# Fitting a helical minibinder to a DUF2147 domain

An exposed β-sheet studded with aromatic rings poses an awkward chemical problem. A binder has to cover broad, greasy side chains while accommodating the polar groups among them and the charged loops alongside. Such a surface, on a DUF2147 domain-containing protein from Pseudomonadaceae, was the target of this 91-residue minibinder. All structures and binding outcomes here were computed rather than measured.

Target sequence: MKKLICTILCLVAFTQAKAAEEVAFYVGQAHDEWAFKVTGKGRALAGKSLIYTRLDELQIVNNPKHSKTRYIESVEVAYAYINKDGVWDFKSVNSFHPVNKNVRPGEKLTIKDLEAGLDLGSKRARDYWVLVTLWLSKRETVHAHSRRDIFK

Starting binder: MASLKEIRKIVEKLRKKVKDNPDISDEELAELLKDDLDELAELAKDDKSIRKQIKKAQKKSSKVTEAVHRIFIIVDLRGFTEEENAESAGR

In the starting model, the binder's fourth helix lay across the target's W88, F90, W129, L131, W135, T141, H143 and H145. Its third helix met the strand carrying V87 and W88, and residues from its first two helices and their connecting loop gathered around the target's R139. Each design was made from, and compared with, the best so far, called the working design.

## Design 1: N21->E, I74->R, E84->D

Applied to the working design, N21->E, I74->R and E84->D were predicted to be binding-neutral and were not kept. The binder's loop residue 21 retained its hydrogen bond to the target's R139, understandably, since it was made through the backbone. On helix 4, I74 had packed against the target's F90, whereas arginine lay against W88. Shortening E84 removed only a glancing contact with the target's R148.

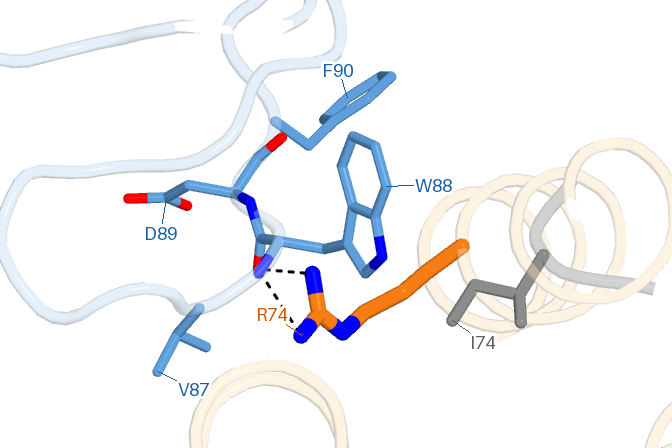
I74->R beside target V87, W88, D89 and F90, with the old side chain gray, the new one orange and target residues blue. In every panel, a dashed line is a polar contact in that particular model; some don't hold up in repeat predictions, and the text doesn't count them.

## Design 2: S49->Y

The S49->Y variant was a worse predicted binder than the working design. S49, on helix 3, had sat against the target's W88 and hydrogen-bonded to its backbone. Tyrosine gave that up to pack on the target's F90, while the binder's I74 lost F90 and its K48 lost the target's V87. The ring was probably too large for so close an approach to the strand.

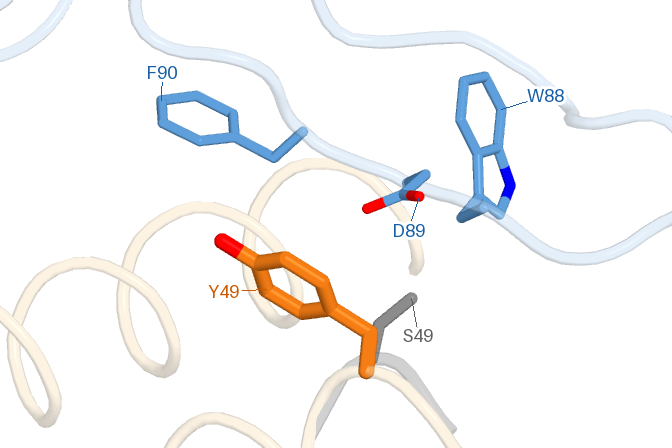
S49->Y near target W88, D89 and F90, with the old binder laid onto the new pose.

## Design 3: I74->Y

The computed verdict on I74->Y was reduced binding. Like the earlier arginine, tyrosine packed on the target's W88 instead of F90. Since the arginine design had held level, losing F90 is an incomplete explanation. A rigid ring may have been harder to accommodate than a flexible chain, though arginine's companion mutations cloud the comparison.

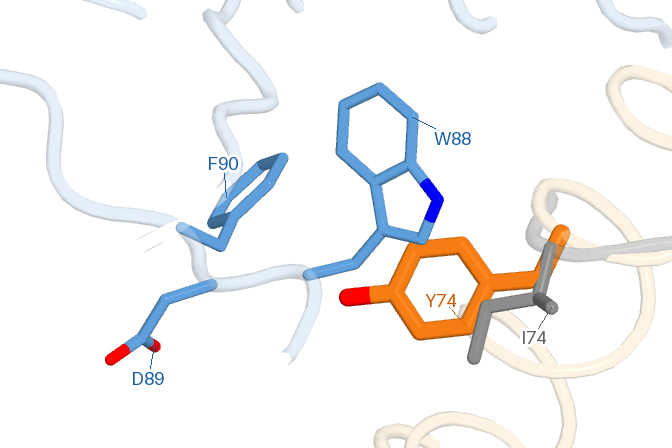
I74->Y with target W88, D89 and F90.

## Design 4: L77->F, R78->S, E83->V

Together, L77->F, R78->S and E83->V left predicted binding about where it was, and the working design stood. The binder's L77 had nestled among the target's W88, W129, L131 and H145. Phenylalanine kept the aromatic neighbors but lost L131, so extra bulk brought no evident benefit. The other mutations removed only marginal contacts, from R78 to the target's W88 and from E83 to its A30.

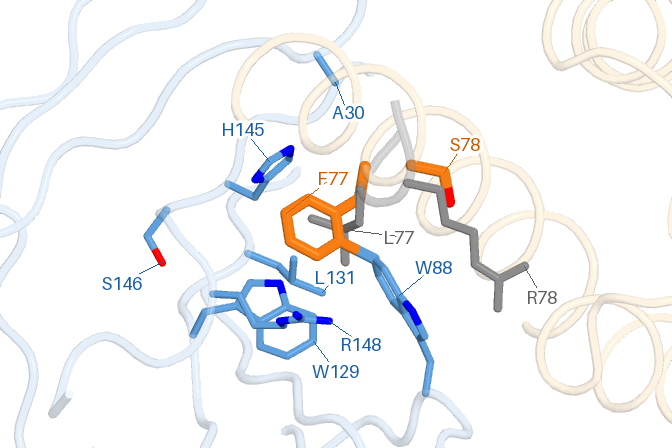
L77->F and R78->S with target A30, W88, W129, L131, H145, S146 and R148.

## Design 5: T81->S

The T81->S variant was modelled as binding about as well as the working design and was not adopted. Threonine, late in helix 4, had only grazed the target's W129 and R148, and serine still grazed R148. The missing methyl group apparently contributed little.

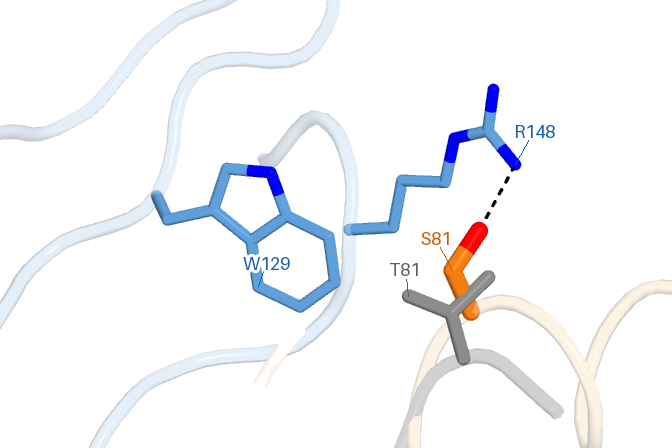
T81->S beside target W129 and R148.

## Design 6: S49->V, H69->K, R70->L

For S49->V, H69->K and R70->L, the prediction was sharply reduced binding. The model could not place the binder with confidence, so there were no new contacts to interpret. Previously, S49 had bonded to the target's W88 backbone, and the binder's R70 had packed on F90. H69, on helix 4, had packed on the target's W135 and T141 and hydrogen-bonded to T141 and the R139 backbone. Disturbing several anchors at once may have been too much, but no single mutation can be blamed.

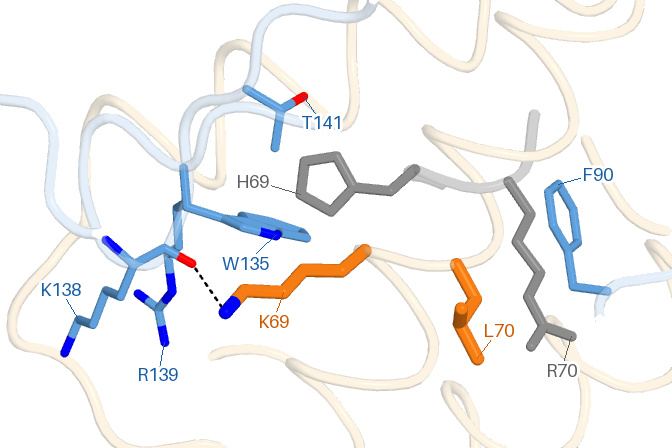
H69->K and R70->L with target F90, W135, K138, R139 and T141.

## Design 7: V18->W, K19->N, H69->Q

The combination of V18->W, K19->N and H69->Q was predicted to disfavor binding. On helix 1, tryptophan preserved valine's packing on the target's R139 and added a hydrogen bond to its backbone, while asparagine lost lysine's contact with the target's E140. Glutamine at binder position 69 still touched W135 but made none of histidine's hydrogen bonds. That loss is a plausible cause, although it was not isolated.

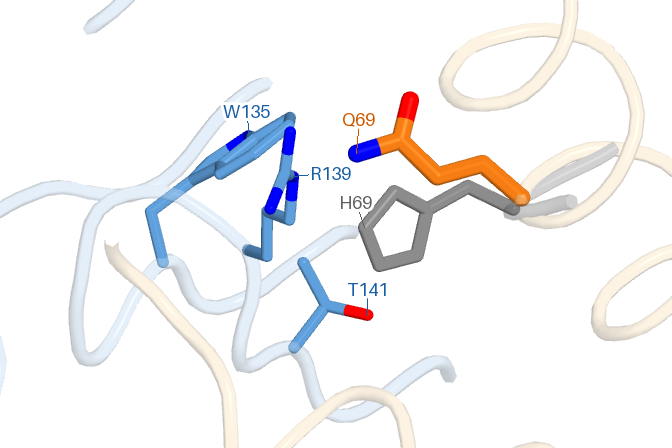
H69->Q with target W135, R139 and T141.

## Design 8: T65->F

The T65->F variant was a better predicted binder and became the working design. Threonine, on helix 4, had hydrogen-bonded to the target's R139. Phenylalanine instead packed against both R139 and W135, and the binder's D23 gained a salt bridge to the target's K138. An aromatic face suits tryptophan and arginine neighbors, and covering them probably outweighed the lost hydrogen bond.

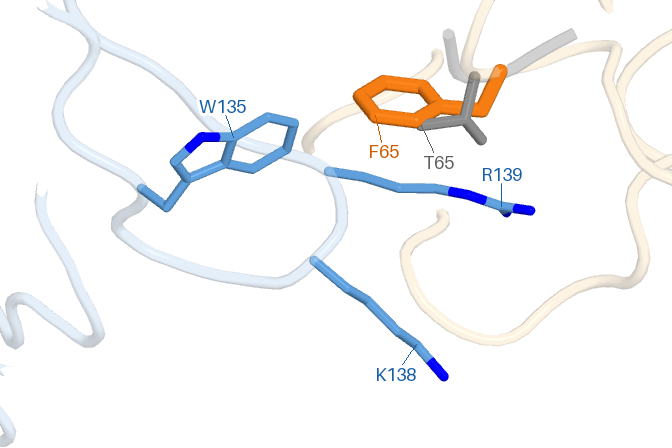
T65->F with target W135, K138 and R139.

## Design 9: I24->K, F65->L, R78->K

The modelled verdict on I24->K, F65->L and R78->K was weaker binding. The binder's loop residue 24 kept its backbone hydrogen bond to the target's R139, but leucine at 65 no longer reached W135, and lysine at 78 lost arginine's packing on W88. The salt bridges from binder D23 to target K138 and from D26 to R139 also disappeared. Both reduced packing and a new positive charge near this basic loop could have contributed.

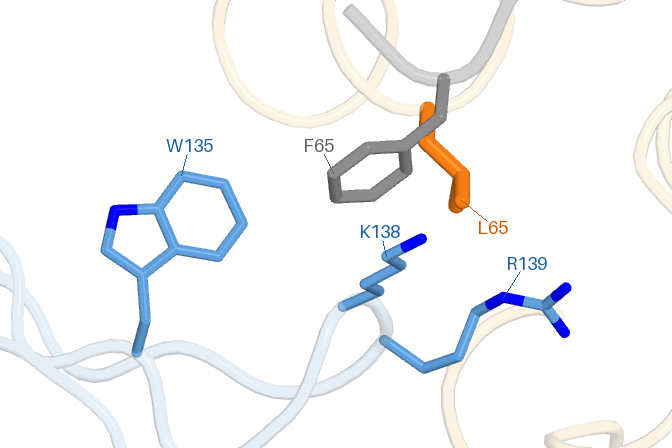
F65->L with target W135, K138 and R139.

## Design 10: F65->I

Applied alone, F65->I was predicted to disfavor binding. Isoleucine, like leucine, packed on the target's R139 but missed W135, and the binder's D23 again lost its salt bridge to K138. Hydrophobicity alone therefore seemed insufficient, and the reach and flat face of the ring probably mattered.

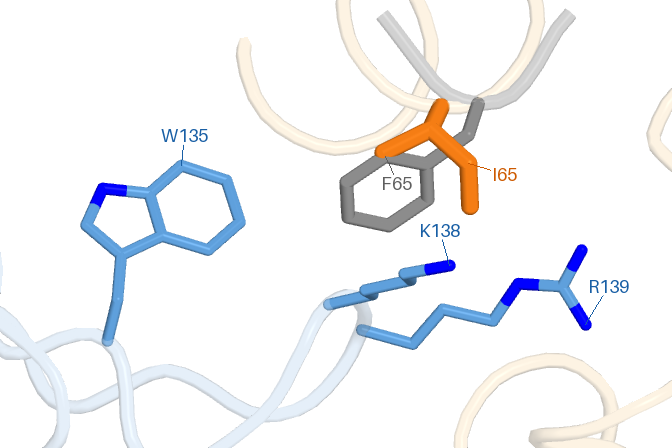
F65->I with target W135, K138 and R139.

## Design 11: S49->T

The S49->T variant was computed to bind less well than the working design. Threonine packed on the target's V87 and lost serine's packing and hydrogen bond with W88. Although the hydroxyl remained, the added methyl may have kept it from the backbone. Tyrosine and valine had also fared poorly here, consistent with a tight space.

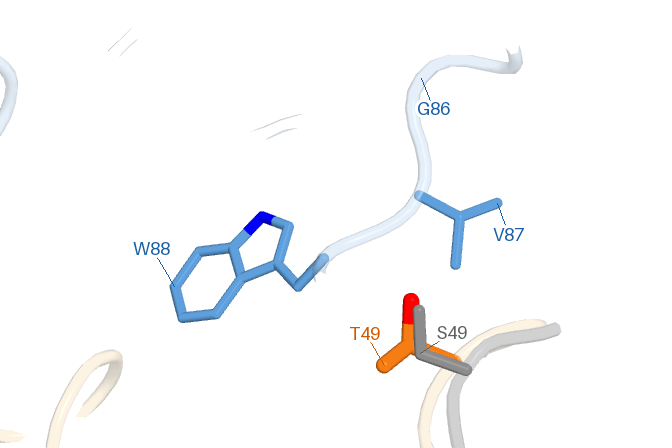
S49->T with target G86, V87 and W88.

## Design 12: R70->N

The prediction for R70->N was improved binding, and it joined F65 in the working design. Asparagine packed on the target's F90, as arginine had. Elsewhere, the binder's K52 gained a salt bridge to the target's D89, F65 reached T141 and L29 returned to R139, while V18, K19 and N21 lost contacts around R139 and E140. The shorter, neutral side chain may have let the binder settle differently, but the local contacts do not explain the gain.

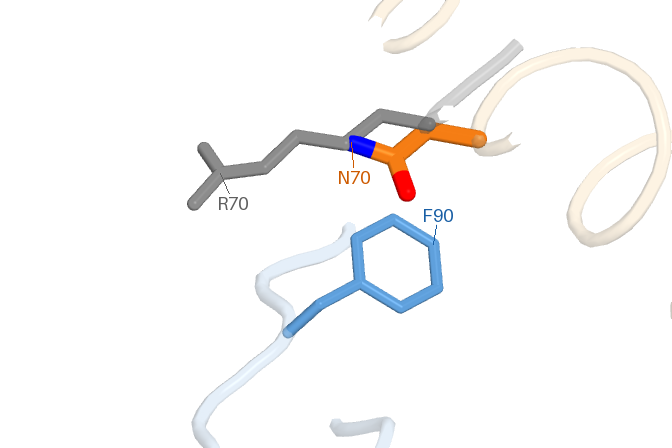
R70->N beside target F90.

## Design 13: N21->T, F65->Y, D76->V

Introducing N21->T, F65->Y and D76->V was predicted to disfavor binding. Binder residue 21 only brushed the target's R139 before and after. Tyrosine kept the packing on W135 and R139 and hydrogen-bonded to T141. On helix 4, D76 had packed on and hydrogen-bonded to the target's H143, whereas valine, which has no polar side-chain group, touched H31 instead. Losing H143 is a reasonable suspect, though a cost from tyrosine cannot be excluded.

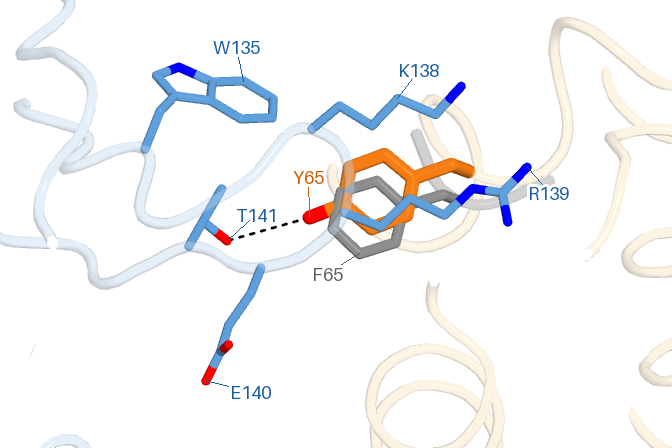
F65->Y with target W135, K138, R139, E140 and T141.

## Design 14: L29->V, F65->L, F72->I

The variant carrying L29->V, F65->L and F72->I was a poorer predicted binder than the working design. Each mutation trimmed packing. Valine on helix 2 scarcely reached the target's R139, leucine at 65 lost W135 and T141, and isoleucine at 72 kept H143 but lost W34. The binder's H69 also lost its hydrogen bond to T141. Restored contacts from binder V18, K19 and N21 apparently did not compensate.

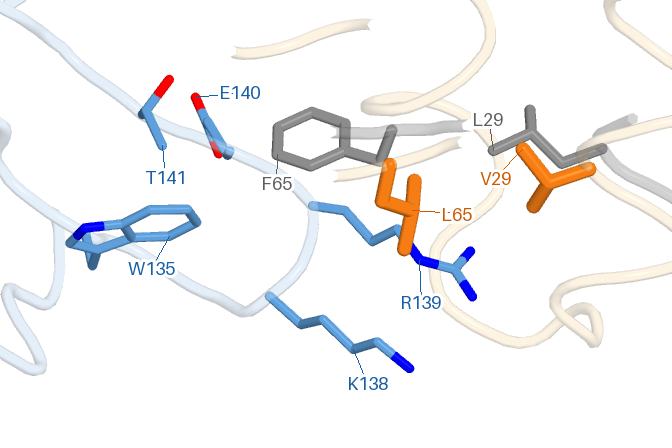
F65->L and L29->V with target W135, K138, R139, E140 and T141.

## Design 15: I73->V, R78->E, E87->Q

The computed verdict on I73->V, R78->E and E87->Q was improved binding, and all were kept. Valine retained isoleucine's packing on the target's F90, L131 and H143, and binder residue 87 stayed clear of the target. R78 had no stable contact in the working design, but glutamate packed on the target's W88 and hydrogen-bonded to it, as a carboxylate can with an indole NH. This is the most visible explanation, although the mutations were not tested separately.

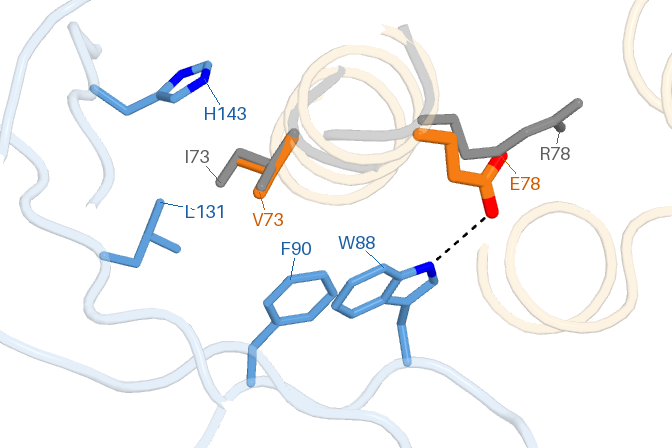
I73->V and R78->E with target W88, F90, L131 and H143.

## The final design

Design 15 was the best overall, carrying T65->F, R70->N, I73->V, R78->E and E87->Q. It was predicted to bind far better than the starting design, with a confidently modelled interface.

Final binder: MASLKEIRKIVEKLRKKVKDNPDISDEELAELLKDDLDELAELAKDDKSIRKQIKKAQKKSSKVFEAVHNIFVIVDLEGFTEEENAQSAGR

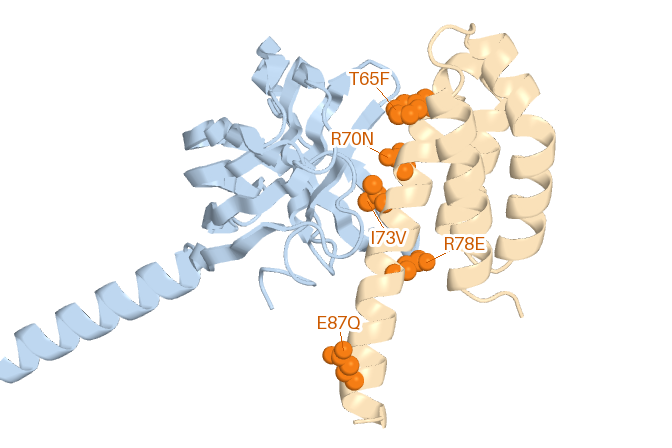
The final complex, with the target pale blue, the binder pale orange and side chains that differ from the start as orange spheres.

## What this target wants

The predictions favor a helix that lays nonpolar side chains across the sheet. Binder V73, I74, L77 and F80 covered the target's W88, F90, W129, L131 and H145, and moving to a ring at 74 or 77 brought no gain. An aromatic side chain did suit position 65, where phenylalanine spanned the target's W135 and R139.

Around this core, the models favor a small serine at binder position 49 for the W88 backbone, and asparagine over arginine at 70. With less direct evidence, they support H69 for the target's T141, D76 for H143 and E78 for W88. The target's R139 was held by the binder's D26 carboxylate, the backbone of residue 24 and packing from V18 and L29.

The changes to avoid, on these predictions, are enlarging binder residue 49, placing tyrosine at 74 and making 65 aliphatic. Replacing H69 or D76 also looks risky, though each was changed only alongside other mutations.